Substitutions in a minibinder against a nuclear transport factor 2 family protein

The target, a nuclear transport factor 2 family protein from Pseudomonadota: MTELDDLRRAAIAWCDAWNRRDLDSVMAHYADAVEFNSPTVRERWGRNDGWLRGKDELRANFAIGIAKEGLHFEFIDILYGANATCILYRRENGAIVADLVEFDGSRHAIRVVACYGMPRDR

The starting design, a 78-residue minibinder: MTPEEIQKARLRVLVPLYEPQAKNVEGKGDPSVAGLVAEMKELVKQAKASDDVKEIKRLVDQMAEVAIKIFADSPYAH

This is the structural model for those sequences.
Amino acid sequence: MTELDDLRRAAIAWCDAWNRRDLDSVMAHYADAVEFNSPTVRERWGRNDGWLRGKDELRANFAIGIAKEGLHFEFIDILYGANATCILYRRENGAIVADLVEFDGSRHAIRVVACYGMPRDR
Amino acid sequence: MTPEEIQKARLRVLVPLYEPQAKNVEGKGDPSVAGLVAEMKELVKQAKASDDVKEIKRLVDQMAEVAIKIFADSPYAH
Repeated sequence: MTELDDLRRAAIAWCDAWNRRDLDSVMAHYADAVEFNSPTVRERWGRNDGWLRGKDELRANFAIGIAKEGLHFEFIDILYGANATCILYRRENGAIVADLVEFDGSRHAIRVVACYGMPRDR
Repeated sequence: MTPEEIQKARLRVLVPLYEPQAKNVEGKGDPSVAGLVAEMKELVKQAKASDDVKEIKRLVDQMAEVAIKIFADSPYAH
């Protein structure tokens, strides 16, 4: 089994954890010192640069999203960088979302930028 | 530190996270969430005044519930 196959399986598992609303399993993908960027950070926490830092802040942010009615993460594909990936998936409102992920030495996500496409009809 | 002291310290980090949320949402002027913003402000005030880890945890859990309602119509999850 290749390193790329492992990364793909981890991305699929991450989507599945969101779909099961299993916050602990979602959080297991992230480094303790994770830096996370998203439009939710500006919307929910008033941080203009869009960054959260550390698992405690990240868990508080994800707890809001994981409770959304109708939540669904449909895995589309994964792109590979140097010690990095871009995970592409579709949300329940039809939006394509991309997470650009950099990993630490233990293959935990340590820096992430989440980028949302526009909602659309399926 | 004891497990309880660690938990209290982690909860105290989260309370200041929620305080700017209430101000940020209030500044947008959406009357449909004004009551929820007021509730968040009160929860933050009570959590700042408490030294009881069980009470702080209960208040932070309530902050999370209020935040879910404030952002229920948002297109964003994470």

The binder meets the site with two helices and a tail. From its first helix, R10 and L14 reach target D56, while L17, Y18 and Q21 gather around target W45. From its third helix, A67, I68 and F71 cover a surface that includes target R44, I64 and A67. The tail runs past target K68 and ends with binder H78 in a largely aromatic pocket, lined by target residues such as W14, F36, Y89 and Y116.

All structures and changes in binding here are computed predictions, not laboratory observations. Each trial makes its substitutions in the best design so far, called the parent, and is compared with it.

In trial 1, Y18→F + F71→Q is predicted to be strongly unfavorable for binding. In the parent, binder Y18 rests on target W45, and binder F71 lies against target E43, R44 and I64. The variant cannot be placed reliably on the target, so there are no new contacts to inspect. Trading a ring for a polar amide is chemically more drastic than removing a hydroxyl, but this trial cannot separate the two effects. The starting design remains the parent.

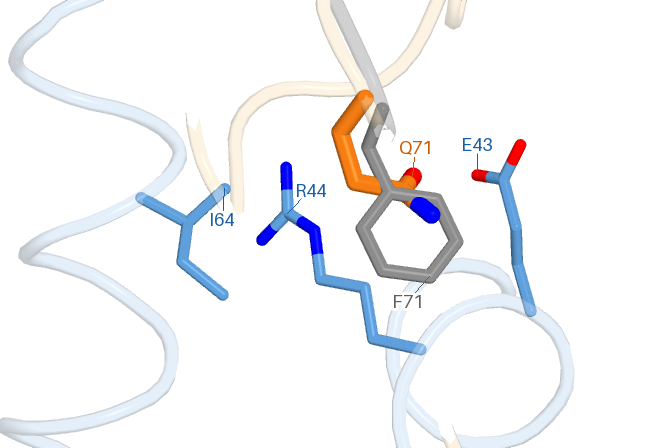
Binder F71→Q beside target E43, R44 and I64, with the old side chain in gray, the new one in orange and the target residues in blue. The close-ups each come from a single predicted structure, whose polar contacts are dashed; the discussion ignores those that don't recur across predictions.

Trial 2 scores Y76→V, and the predicted verdict is neutral. The tyrosine, in the binder's tail, lies against target P39, T40 and Y116, whereas the smaller valine sits by target R91, E92 and N93. Its neighbors adjust: binder A77 takes up the contact with target T40, and a backbone hydrogen bond to target R44 passes from binder A77 to H78. This rearrangement may make up for the missing ring. The substitution is not kept.

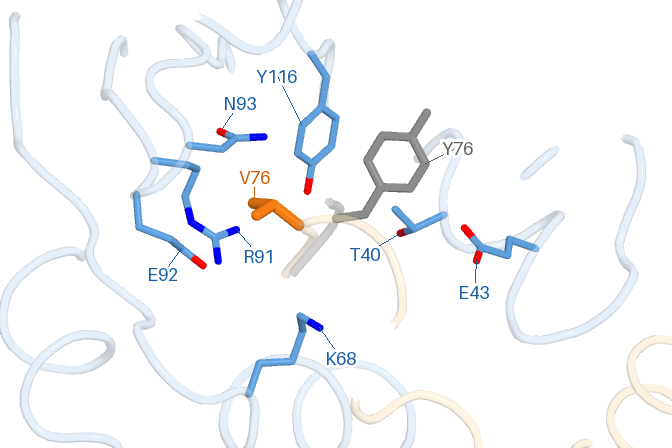
Binder Y76→V with target T40, E43, K68, R91, E92, N93 and Y116.

In trial 3, scoring Y76→A + A77→F suggests essentially unchanged binding in the model. Alanine at binder position 76 only grazes target N93, but the new phenylalanine next door settles against target P39 and Y116, both former partners of the tyrosine. One aromatic ring seems to stand in for the other, with no net benefit, and the parent stays.

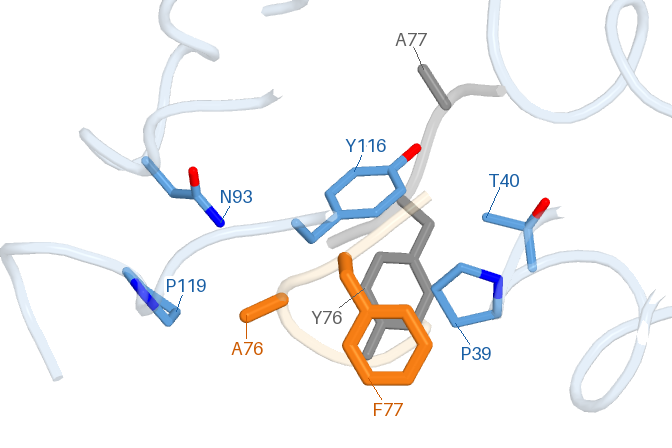
Binder Y76→A + A77→F, with the old binder laid onto the new pose, near target P39, T40, N93, Y116 and P119.

When trial 4 introduces L14→P + A77→E into the parent, predicted binding is weakened. Binder position 14 loses its contact with target D56, and the salt bridge from binder R10 to that aspartate goes too. Proline lacks a backbone amide hydrogen and may distort the first helix. In the tail, binder A77 makes backbone hydrogen bonds to target R44 and Y116, while the glutamate merely brushes target N93. Either substitution could be responsible, and neither is kept.

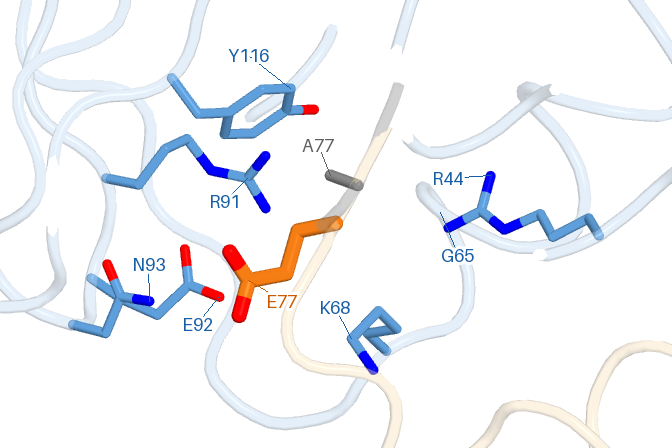
Binder A77→E with target R44, G65, K68, R91, E92, N93 and Y116.

In the model for trial 5, Q21→M appears to leave the binder better at binding the target. The glutamine, on the first helix, touches target R44 and W45 and forms a hydrogen bond to the R44 backbone. Methionine gives up that bond but keeps both neighbors, and binder A77 gains a contact with target G65. A flexible, nonpolar side chain probably suits the tryptophan ring and the arginine's hydrocarbon stem better than an amide, which must shed water to bind. M21 is carried forward.

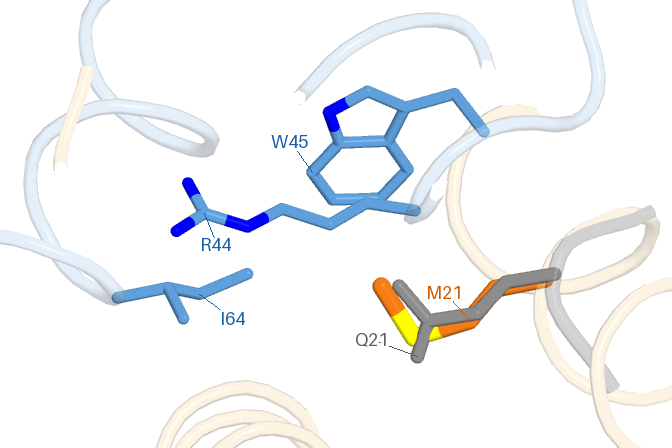
Binder Q21→M with target R44, W45 and I64.

In trial 6, F71→K is computed to be unfavorable for binding. The lysine still lies along target R44 and I64, and it forms a salt bridge with target E43 and a hydrogen bond to that residue's backbone. Meanwhile, binder M21 loses target R44, and binder N24 loses hydrogen bonds to the backbone of target R42 and E43. The new charge pair apparently does not repay the loss of the ring and these first-helix contacts. F71 stays.

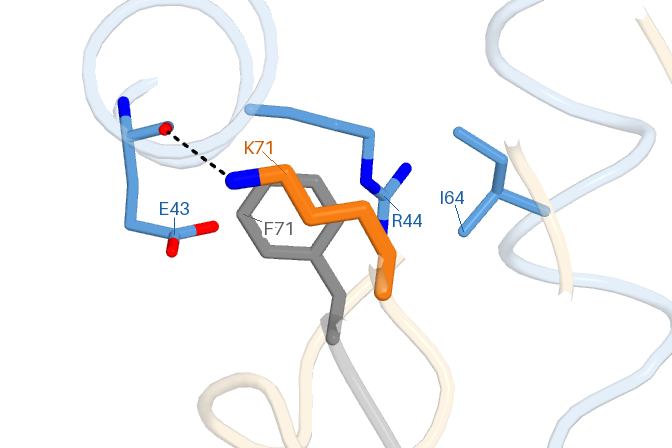
Binder F71→K with target E43, R44 and I64.

Trial 7 scores A67→E, and the predicted verdict is a large loss. Binder A67, on the third helix, sits directly against target I64. With glutamate there, no dependable arrangement of the complex emerges. The likely explanation is that a spot suited to a methyl group cannot accept a longer, charged side chain against a hydrophobic partner. The alanine is retained.

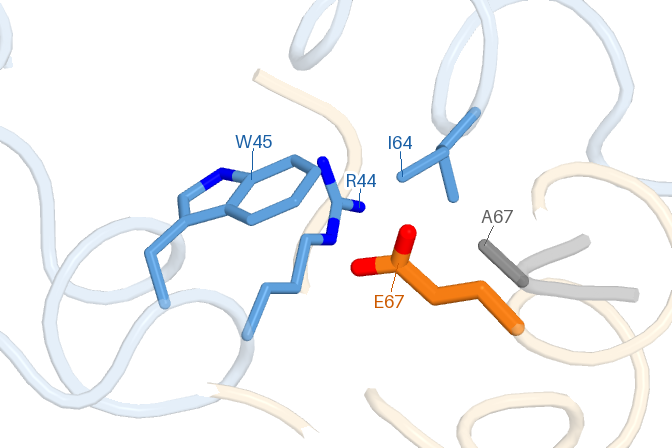
Binder A67→E with target R44, W45 and I64.

In trial 8, scoring D73→I suggests little change in predicted binding. Whether aspartate or isoleucine, this binder loop residue only skims target K68, which may explain why such different chemistry matters so little. The hydrogen bonds from binder N24 to target R42 and from binder P75 to target R91 disappear, so neither looks essential, and binder Y76 gains a contact with target E43. The parent is unchanged.

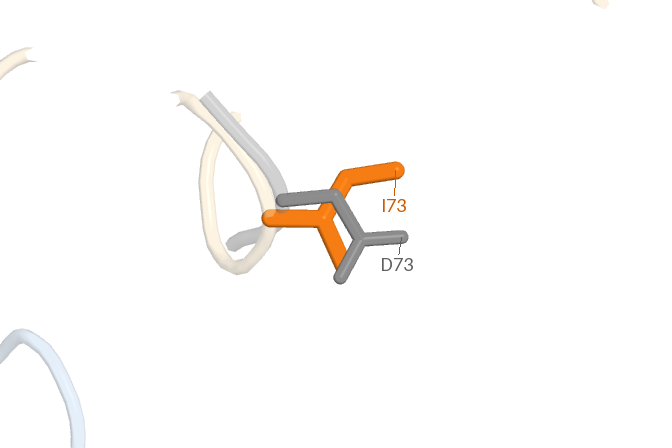
Binder D73→I, with no target residue close enough to be drawn.

When trial 9 puts L14→S into the parent, modelled binding is weakened. The leucine leans on target D56, while the short, polar serine finds no lasting partner. Binder V13 picks up a contact with that aspartate, but this appears not to be enough. Both replacements tried at position 14 lose the same contact, suggesting that leucine's reach matters, perhaps along with its preference for a helix. L14 stays.

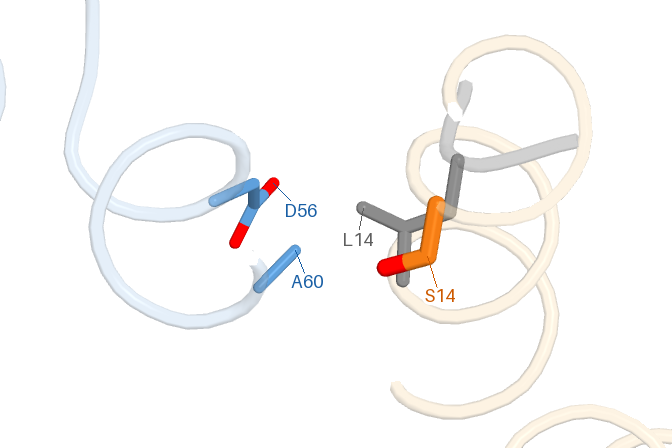
Binder L14→S with target D56 and A60.

In the model for trial 10, I68→F + A77→Q appears to leave the binder much worse at binding the target. The phenylalanine keeps the isoleucine's contact with target A67 and adds target K68. The glutamine turns to target K68, R91 and E92, giving up the alanine's backbone hydrogen bonds to target R44 and Y116 and its contacts with target G65 and F73. Binder H78 also loses target W14. A displaced tail is one possible cause, but the bulkier residue on the third helix could contribute as well. Both substitutions are dropped.

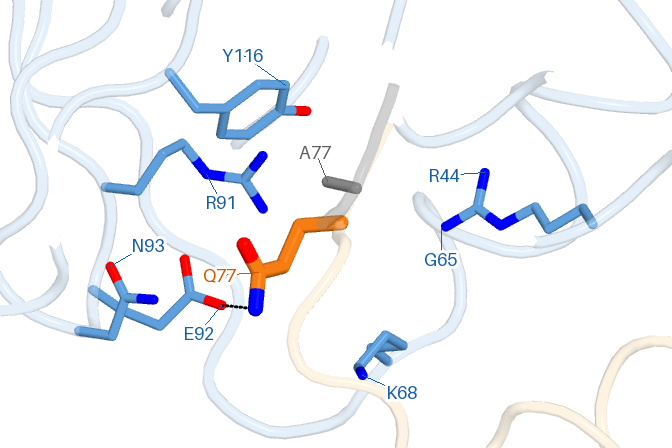
Binder A77→Q with target R44, G65, K68, R91, E92, N93 and Y116.

In trial 11, L17→V is predicted to be unfavorable for binding. On the first helix, leucine spans target W45 and E57, whereas valine reaches only W45. Valine is shorter, and its branching next to the backbone makes it less comfortable in a helix. Being nonpolar therefore seems insufficient at this position, and the parent keeps L17.

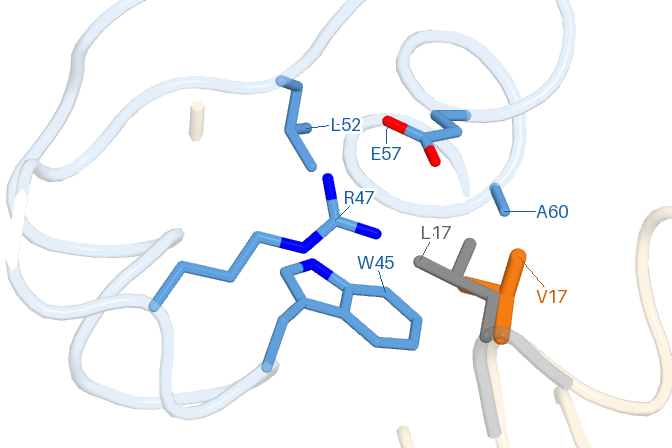
Binder L17→V with target W45, R47, L52, E57 and A60.

Trial 12 scores F71→A, and the computed verdict is a large loss. Where the ring covers target E43, R44 and I64, alanine hardly reaches I64. The tail also loses backbone hydrogen bonds, from binder A72 to target K68 and from binder P75 to target R91. Read alongside the milder loss with lysine, this suggests that a long side chain can replace part of the ring's packing and a methyl group very little. F71 again stays.

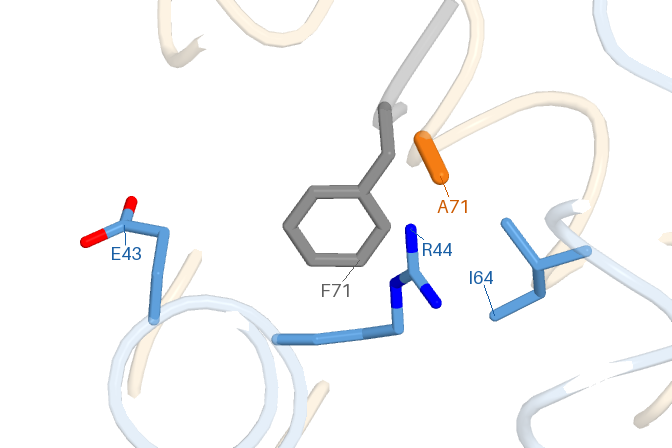
Binder F71→A with target E43, R44 and I64.

In trial 13, scoring Y18→V points to poorer predicted binding. The tyrosine's contact with target W45 shrinks to a glancing touch, and binder L14, one helical turn away, loses target D56. The broad ring probably helps seat this stretch of the first helix, although the trial does not show whether its hydroxyl matters. The substitution is discarded.

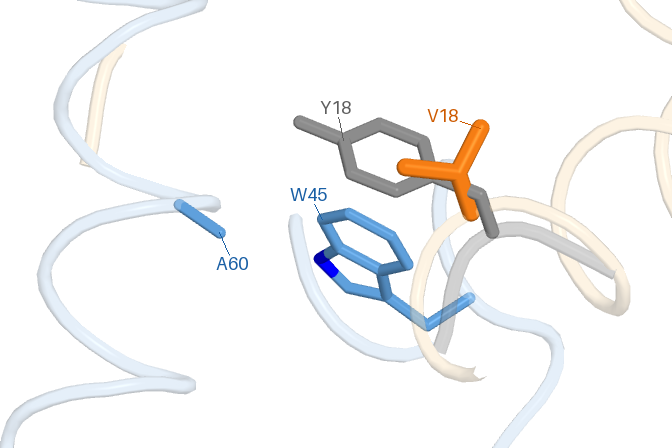
Binder Y18→V with target W45 and A60.

When trial 14 introduces S74→D into the parent, predicted binding is improved. The serine, in the tail, forms a hydrogen bond to target E43. Aspartate instead makes salt bridges with target R44 and K68, while keeping the backbone hydrogen bond to K68. Elsewhere, binder K28 gains a salt bridge with target E43, and binder F71 exchanges its contact with that glutamate for a backbone hydrogen bond to target K68. Placing a negative charge between two positive side chains is the likeliest source of the gain. D74 joins M21 in the parent.

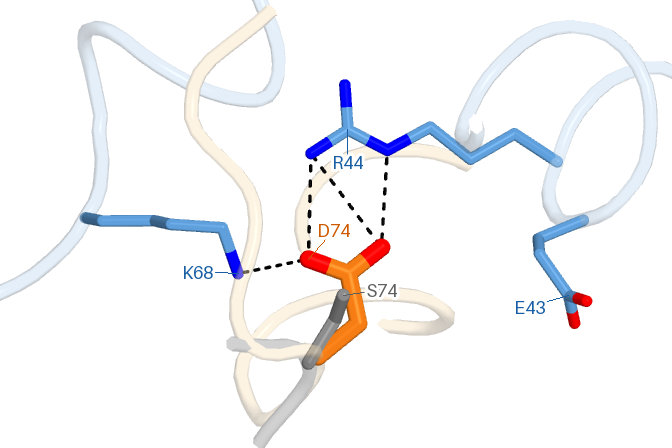
Binder S74→D with target E43, R44 and K68.

In the model for trial 15, P20→G + I56→L appears to leave the binder better at binding the target. The contacts do not explain why. Binder position 20, on the first helix, only grazes target W45 before and after, and position 56, on the third helix, has no consistent contact with the target in either form. The effect may lie in the binder's own fold, but neither substitution can be credited separately. Both are carried forward.

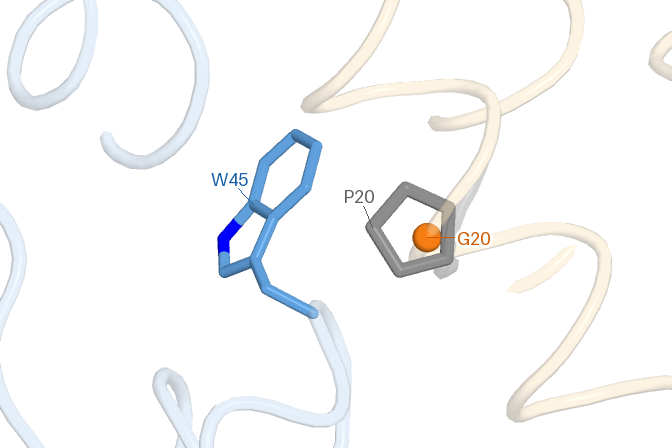
Binder P20→G with target W45.

In trial 16, Y76→W is expected to be neutral for binding. Tryptophan keeps the tyrosine's contacts with target P39, T40, E43 and Y116, along with the backbone hydrogen bond to target R44. The larger ring finds no additional partner, which fits the earlier signs that this tail position tolerates a range of sizes. Y76 stays.

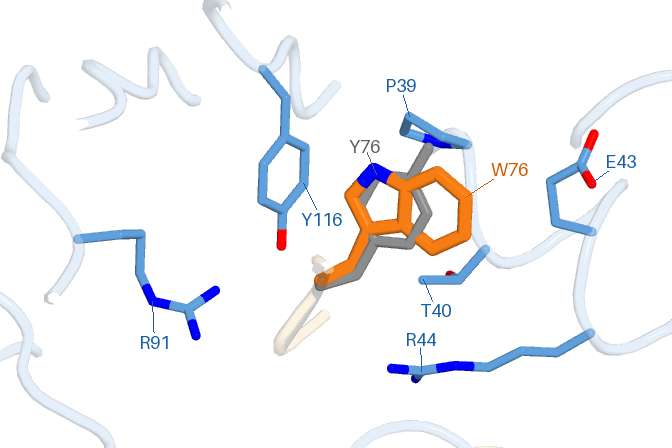
Binder Y76→W with target P39, T40, E43, R44, R91 and Y116.

Trial 17 scores N24→E, and the predicted verdict is neutral. This first-helix position still touches target G46 but loses its hydrogen bond to the backbone of target E43. Binder K28 also loses its salt bridge with target E43, while binder Y76 gains a hydrogen bond to it. These polar exchanges may roughly cancel, and the substitution is not kept.

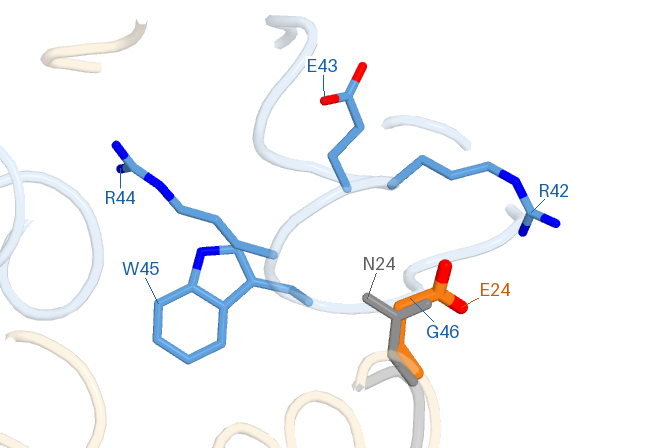
Binder N24→E with target R42, E43, R44, W45 and G46.

The best design overall comes from trial 15 and carries P20→G + Q21→M + I56→L + S74→D. It is predicted to bind far better than the starting design, and its interface is modelled with confidence.

Its sequence: MTPEEIQKARLRVLVPLYEGMAKNVEGKGDPSVAGLVAEMKELVKQAKASDDVKELKRLVDQMAEVAIKIFADDPYAH

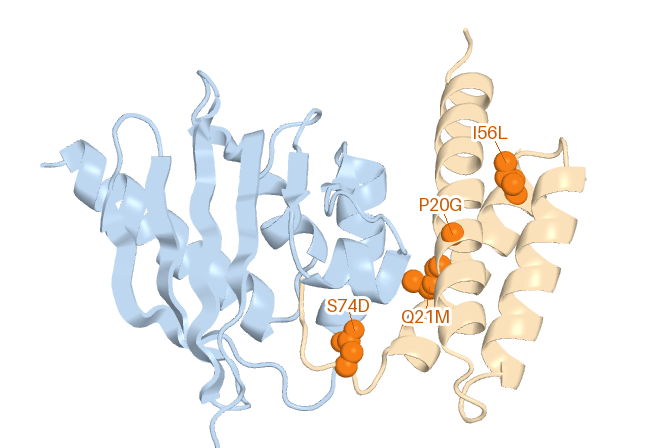
The whole final complex, with the target in pale blue, the binder in pale orange and the side chains that differ from the start as orange spheres.

Against this target, the predictions favor close, largely nonpolar packing from both contacting helices. On the binder's first helix, that means leucine at 14 against target D56, beside the salt bridge from binder R10, and leucine at 17, an aromatic ring at 18 and methionine at 21 around target W45. On the third helix, target I64 is best matched by a small alanine at binder position 67 and a phenylalanine at 71. Binder G20 and L56 are favored as a pair, though they make little or no contact.

In the tail, the predictions favor an aspartate at binder position 74, between target R44 and K68. Binder H78 fills the aromatic pocket and forms hydrogen bonds to target Y89, D99 and Y116, but no trial tests an alternative. Binder positions 24, 73 and 76 tolerate the replacements tried. Position 77 accepts phenylalanine when 76 is alanine, while long polar residues there appear only in pairs predicted to bind worse. The clearest things the predictions argue against are shortening binder residues 14, 17, 18 or 71 and placing a charge at 67 or 71, even when that charge makes a salt bridge.